User: An arginine on the target, a bacterial NIPSNAP domain-containing protein, sits between an aspartate and another arginine from my nanobody. How do mutations change this interface?
Target sequence: MSIVELRQYTLRPGARETLIGLFEREFVVGQHAVGITVGGRFRDLDDPDRFVWLRAFPDMAHRRRALEAFYTGPVWRKYRDAANATMVDSDDVLLLRGPCFDAEPGTREVVATICRPSDAAAFDAYAARHLRSGHALHRTEHAANDYPLLPVRTGQDVRVWFGPAEPPPWPIQRLRLEPVTT
Starting nanobody: QVQLVESGGGLVQPGGSLRLSCAASGFTISDYAMGWFRQDPGKEREFVAALNWLGNITAYADSVKGRFTISRDNAKNTLYLQMNNPKPEDTAVYYCARGFGSIYNMRPEDVDYWGQGTQVTVSS

Folding the sequences together gives this model.
Amino acid sequence: MSIVELRQYTLRPGARETLIGLFEREFVVGQHAVGITVGGRFRDLDDPDRFVWLRAFPDMAHRRRALEAFYTGPVWRKYRDAANATMVDSDDVLLLRGPCFDAEPGTREVVATICRPSDAAAFDAYAARHLRSGHALHRTEHAANDYPLLPVRTGQDVRVWFGPAEPPPWPIQRLRLEPVTT
Amino acid sequence: QVQLVESGGGLVQPGGSLRLSCAASGFTISDYAMGWFRQDPGKEREFVAALNWLGNITAYADSVKGRFTISRDNAKNTLYLQMNNPKPEDTAVYYCARGFGSIYNMRPEDVDYWGQGTQVTVSS
């Protein structure tokens, strides 16, 4: 199990492809170079200004060091103004524990489901009936954010998975996602 | 448990102003996206305004842009809607809403808790 960030960016109108191009050229490689695993990168099919992506770290201590290395490093310094110019909101971040998800090659659409269960036993019963290992189940990581320059959502206790399943009784977000593929 | 209690509704003259309040309890308002919806009898709830969890980004329905302002007071755990220059078309029941995630294109299905509603009537 890894530490995973599910990141939902809102971009300025017309700027999503500009960010994606920059991200795929520079930020994927730059993050790998400092030990960050970049997972799936997605367009939201229902919101033309939303970009959704994942990154993973072995644990919280590695996350802090890797984020410091990347955001003080040369790739970010060179391109941060260009990236920030595309963004309205880059702070919608869930800190999770789970696998680093990416869609299989050739996938046209994947659905991400975020829910807030009323209790753990109710969720476990739902998951036993409706979720499989291929859903890549995540849960909130409750450890304090030790890299506070990048906010993460607080006060949350959510479950996140990818792929089709019976709708849960406690949904809070459902995202229809198109992989960024080359 | 979670409650959202709206207040400040009533009768207002066109071109006047009115401020709606939503007192939240059972959760910390700054952990969530918060919004206002409105509803005419027999119609679906319509998005009016929303504020993201950090409180630094807002979204508005086109019909209210430039006239309505959403805000919050974290110390009072309270959400506000300032309604300036109301029009007869703004007459509706206004609902405080708690949401999650992005406030862009917020829909009623993105809301997990609703207030009881407060009536706003703009005289014609």

Model: All structures and binding outcomes here are computed, and none has been measured. Numbering runs sequentially along each chain, not by an antibody scheme.

That arginine is the target's Arg116. It forms a salt bridge with binder Asp112, close to the like charge of binder Arg98. The binder's CDR1 lies against target Arg153 to Gln156, while CDR2 meets Asp89, Asp91 and Pro151 to Arg153. Each design is compared with the template, the best design so far.

User: Does p.Gly99Thr in CDR3 strengthen binding?

Model: Yes, it is predicted to strengthen binding. Neither residue touches the target steadily. Binder Asn52 gains a hydrogen bond to target Asp89, while binder Asp31 loses one to Arg153. These contacts hardly explain the gain, though threonine may restrain the loop. This design becomes the template.

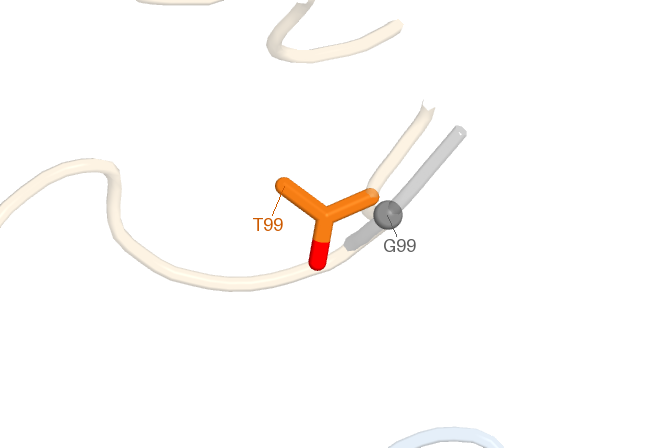
The p.Gly99Thr site, with the old residue gray and the new one orange; target residues, blue in close-ups, are too distant to appear. Here and below, any dashes link polar atoms that lie close in one sampled model; the description keeps to bonds found in a majority of the models.

User: Evaluate p.Tyr104Leu/p.Asn105Phe in CDR3.

Model: It probably underperforms the template by a wide margin. Tyr104 rests against target Thr10 and Val88, whereas leucine reaches only Val88. Asn105 grazes target Asp47, and phenylalanine grazes Asp49 instead. Lost packing or a hydrophobic ring beside an acidic loop could be responsible.

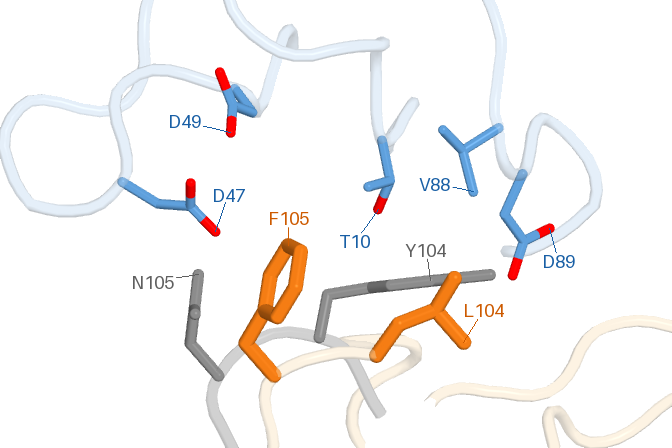
p.Tyr104Leu/p.Asn105Phe with target Thr10, Asp47, Asp49, Val88 and Asp89.

User: What happens to affinity with p.Trp53Ile/p.Phe100Ile?

Model: Predicted affinity falls sharply, and no reliable bound arrangement emerges. In CDR2, Trp53 covers target Pro151, Val152 and Arg153 and hydrogen-bonds to the Asp91 backbone. In CDR3, Phe100 nestles among target Leu94, Ile114, Arg153, Gln156, Ile172 and Gln173. Isoleucine presumably cannot replace a broad aromatic face at one or both sites.

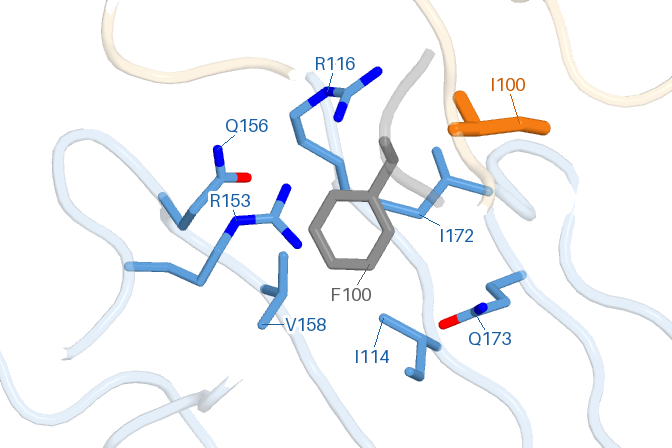
p.Phe100Ile laid onto the template's pose, with target residues including Ile114, Arg153 and Ile172.

User: What's the binding outcome of p.Asn52Phe/p.Leu54Lys in CDR2?

Model: A large predicted reduction, with the binder's placement left uncertain. Asn52 hydrogen-bonds to target Asp89, which phenylalanine's side chain cannot do. Leu54 leans on target Asp91 and Pro151, where lysine may pack less well despite the nearby acids. Either mutation could cause the loss.

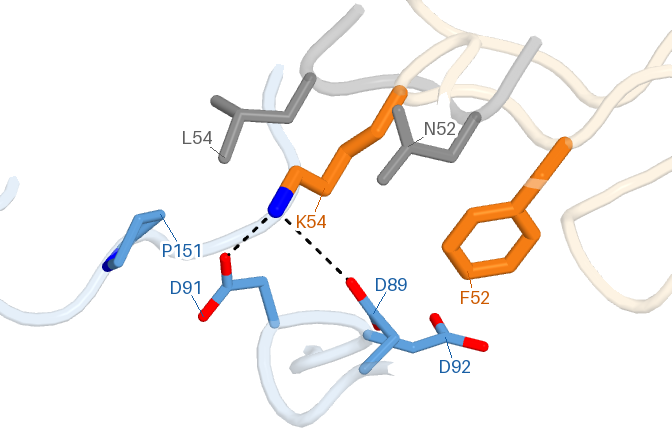
p.Asn52Phe/p.Leu54Lys with target Asp89, Asp91, Asp92 and Pro151.

User: Does the p.Ile57Lys/p.Phe100Trp design bind more tightly than the template?

Model: Yes, it is expected to bind more tightly. In CDR2, Ile57 lies against target Val88 and Asp89, while lysine hydrogen-bonds to the Val88 backbone. Trp100 keeps most of phenylalanine's contacts, including a backbone hydrogen bond to Arg153, but trades Ile172 for Arg116. Binder Tyr104 gains a hydrogen bond to Asp89, and Trp53 loses its bond to Asp91.

A larger ring may suit the Arg116 surface, and lysine the acidic surroundings of Val88, but their contributions cannot be separated. Both join the template.

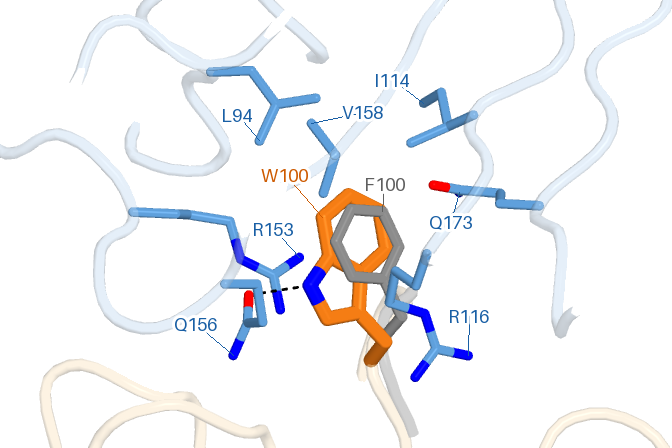
p.Phe100Trp with target residues including Leu94, Ile114, Arg116 and Arg153.

User: How would you characterise the impact of p.Tyr32Leu/p.Trp100Asp on the bound state?

Model: The modelled bound state is destabilised. In CDR1, Tyr32 packs against target Gln156, whereas leucine only brushes it, Arg116 and Arg153. Asp100 forms a salt bridge with Arg116 and keeps the backbone bond to Arg153, but gives up most of tryptophan's packing. Binder Asn105 also gains a hydrogen bond to Asp47. The new polar contacts apparently cannot repay the lost aromatic surface.

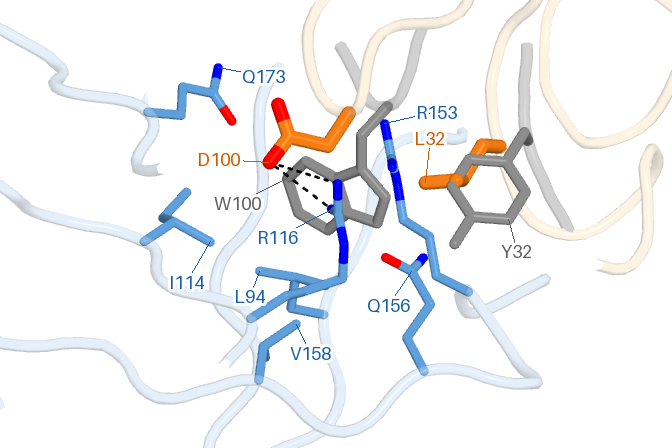
p.Tyr32Leu/p.Trp100Asp with target residues including Ile114, Arg116, Arg153 and Gln156.

User: Does p.Asp112Tyr in CDR3 strengthen binding?

Model: No, predicted binding gets much weaker, and no dependable complex results. This single mutation removes the salt bridge to target Arg116. It probably also leaves the repulsion between Arg116 and binder Arg98 uncompensated, and tyrosine's bulk may add to the problem.

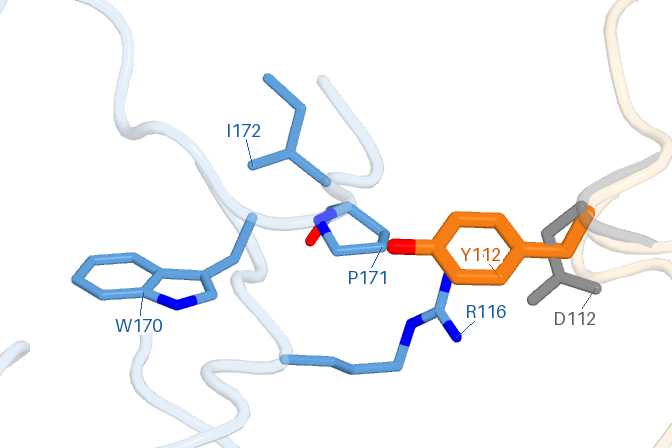
p.Asp112Tyr laid onto the template's pose, with target Arg116, Trp170, Pro171 and Ile172.

User: How does p.Asp31Arg/p.Asn56Phe compare with the template?

Model: It probably does far worse, and the binder cannot be placed with confidence. Asp31 in CDR1 sits against target Gly155, with a backbone hydrogen bond to Gln156. Asn56 in CDR2 only skims Asp91. A long, positive side chain may fit poorly against the loop carrying Arg153, although the phenylalanine could also be at fault.

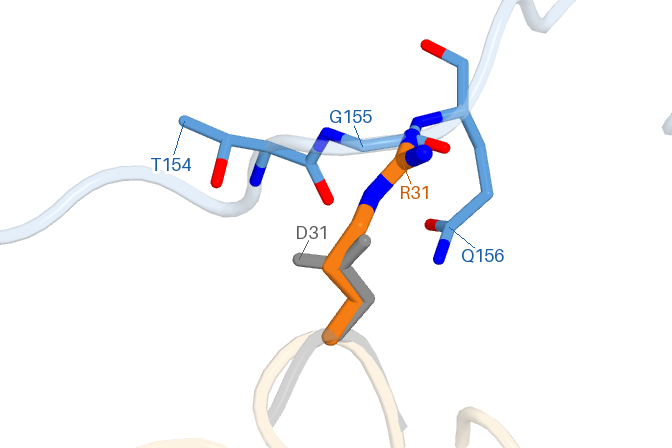
p.Asp31Arg laid onto the template's pose, with target Thr154, Gly155 and Gln156.

User: What does p.Asn105Arg do to affinity?

Model: Computed affinity rises. Asparagine makes only glancing contact with target Asp47, while arginine lies against it. Fuller contact with this acidic loop plausibly helps, though no salt bridge appears. Arg105 enters the template.

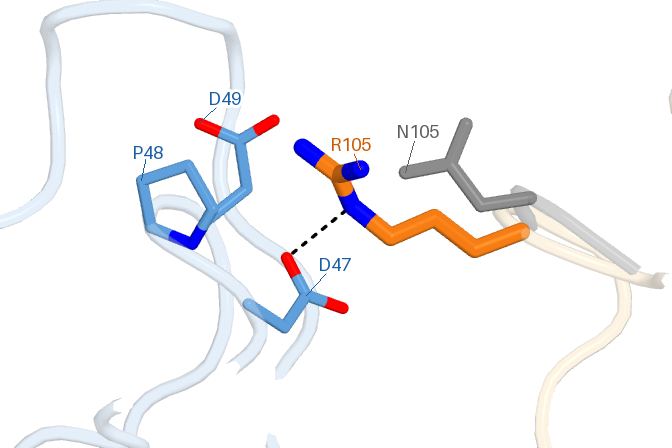
p.Asn105Arg with target Asp47, Pro48 and Asp49.

User: What's the outcome of p.Tyr32Asn/p.Ser102Asn/p.Asp110Glu?

Model: A predicted improvement. Position 32 switches from packing against target Arg116 to hydrogen-bonding with it. In CDR3, Ser102 grazes target Thr10 and Arg50, whereas asparagine hydrogen-bonds to Asp47 and rests on Arg50. Glu110 just reaches Gln173, where aspartate had no steady contact.

Binder Trp100 also exchanges packing on Leu94 and Arg153 for Cys115 and Pro171, and Trp53 trades packing on Asp91 for its earlier hydrogen bond. Amides plausibly suit these charged neighbours, but no mutation can be credited alone. All three are carried forward.

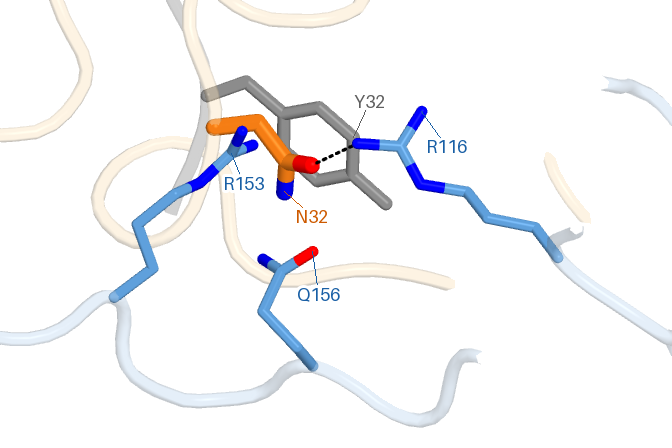
p.Tyr32Asn with target Arg116, Arg153 and Gln156.

User: Does p.Gly101Tyr/p.Tyr104Thr/p.Arg105Phe, all in CDR3, bind more tightly?

Model: No, binding is predicted to be far weaker. Gly101 lightly touches target Asp92 and Arg153, while tyrosine packs and hydrogen-bonds with Arg50. However, Thr104 retains only Thr10, losing Val88 and the hydrogen bond to Asp89. Phe105 loses arginine's contact with Asp47 and the bond it makes in this template to the Asp46 backbone.

Binder Trp100 also loses Cys115, Pro171 and its Arg153 bond, suggesting a displaced loop. A regained bond from binder Asn52 to Asp89 does not compensate.

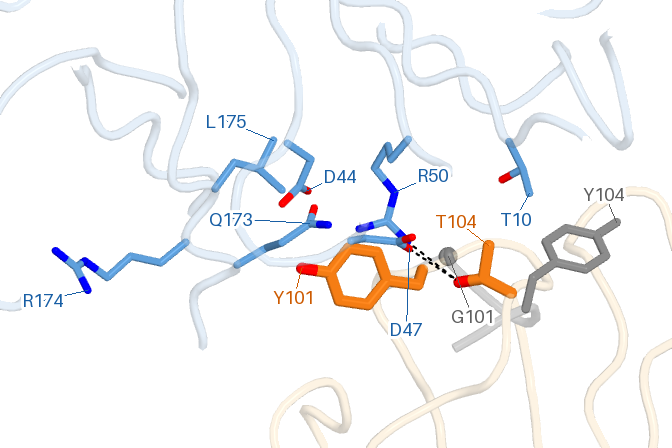
p.Gly101Tyr/p.Tyr104Thr with target residues including Thr10, Asp47 and Arg50.

User: How does p.Leu54Ile/p.Tyr104Leu affect the bound state?

Model: It is destabilised in the prediction. Ile54 preserves leucine's contacts with target Asp91 and Pro151. Leu104 keeps Thr10 and Val88 but loses both packing and hydrogen bonding with Asp89. Binder Trp100 loses Cys115 and Arg105 its Asp46 bond, while Glu110 gains a salt bridge to Arg50 and Asn52 a bond to Asp89. Removing the tyrosine is the likelier cause, though it is not tested alone.

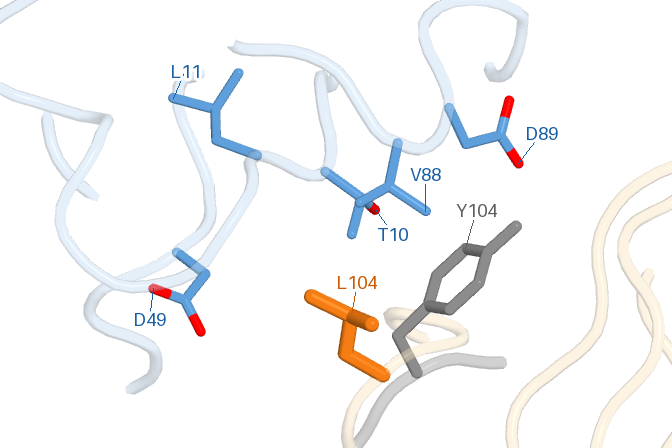
p.Tyr104Leu with target residues including Thr10, Val88 and Asp89.

User: Does p.Trp53Tyr strengthen binding?

Model: No, predicted binding stays about the same. Tyrosine keeps the hydrogen bond to the target's Asp91 backbone and the packing on Val152 and Arg153, while swapping Pro151 for Asp91. Either hydrogen-bonding aromatic seems adequate, and the template keeps tryptophan.

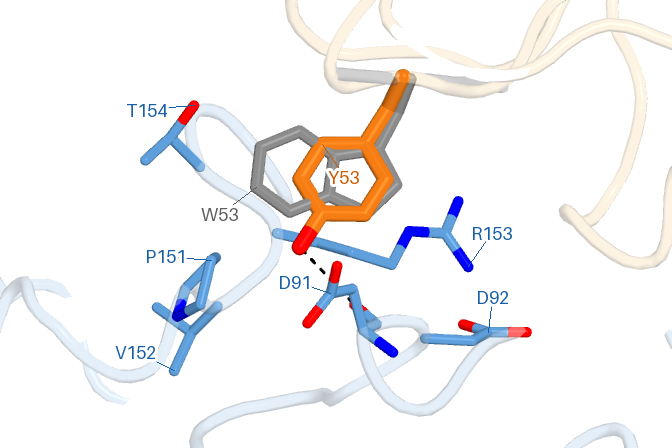
p.Trp53Tyr with target residues including Asp91, Pro151, Val152 and Arg153.

User: Evaluate p.Arg105Ile against the template.

Model: It probably matches the template. Isoleucine still rests on target Asp47 but lacks the bond to the Asp46 backbone. Binder Asn52 gains its Asp89 bond, and Trp100 loses one to the Ile172 backbone. Contact with Asp47 may therefore matter more than positive charge. Arginine stays.

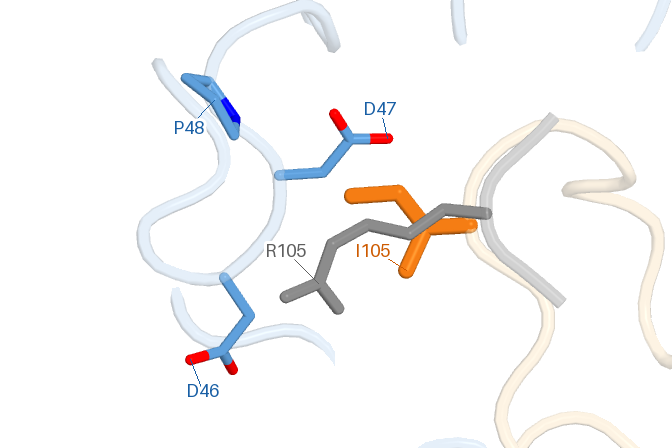
p.Arg105Ile with target Asp46, Asp47 and Pro48.

User: What happens to affinity with p.Asn32Ser?

Model: Modelled affinity holds steady. Serine loses the hydrogen bond to target Arg116 and makes no steady contact, so that bond appears dispensable. The template keeps asparagine.

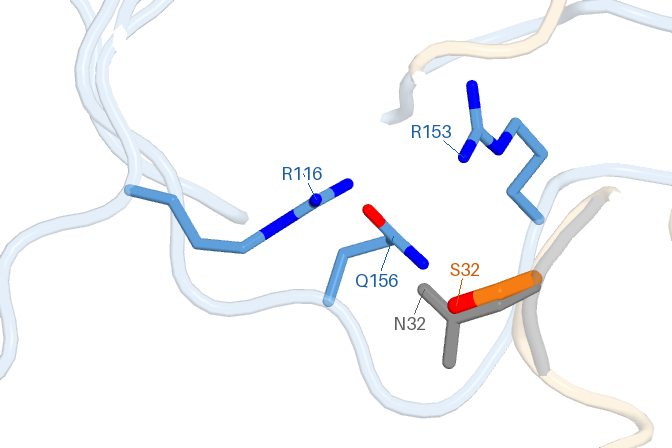
p.Asn32Ser with target Arg116, Arg153 and Gln156.

User: Which design is best overall, and what does this target want?

Model: The best carries p.Tyr32Asn/p.Ile57Lys/p.Gly99Thr/p.Phe100Trp/p.Ser102Asn/p.Asn105Arg/p.Asp110Glu. It is predicted to bind far better than the starting nanobody, with a confidently modelled interface.
Its sequence: QVQLVESGGGLVQPGGSLRLSCAASGFTISDNAMGWFRQDPGKEREFVAALNWLGNKTAYADSVKGRFTISRDNAKNTLYLQMNNPKPEDTAVYYCARTWGNIYRMRPEEVDYWGQGTQVTVSS

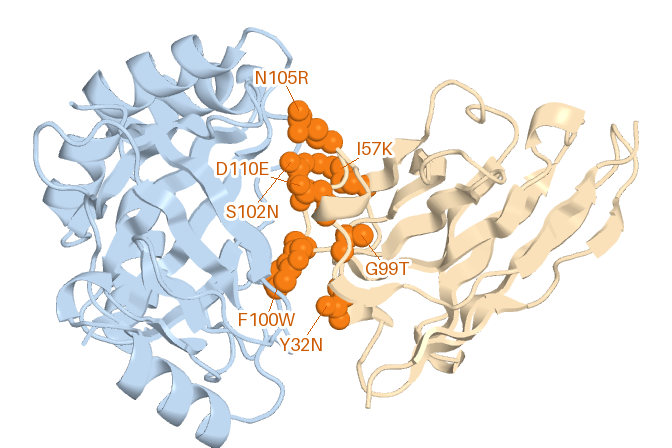
The whole final complex, with the target pale blue, the binder pale orange and the mutated side chains as orange spheres.

The predictions favor aspartate at binder position 112 to pair with target Arg116, and a large aromatic at 100 against Ile114, Arg116 and Pro171 to Gln173. They favor tryptophan or tyrosine at 53, over target Val152 and Arg153, and tyrosine at 104, spanning Thr10, Val88 and Asp89. At 105, either arginine or isoleucine can cover target Asp47, while 32 accepts asparagine or serine. Thr99 helps without direct contact. Lys57 and Asn102 add hydrogen bonds, but their support comes only from combined mutations.

The clearest thing to avoid is losing the salt bridge at 112. Combined mutations also argue against replacing the rings at 53, 100 or 104 with smaller, non-aromatic side chains, and against phenylalanine at 52, 56 or 105, tyrosine at 101, or positive charge at 31 or 54.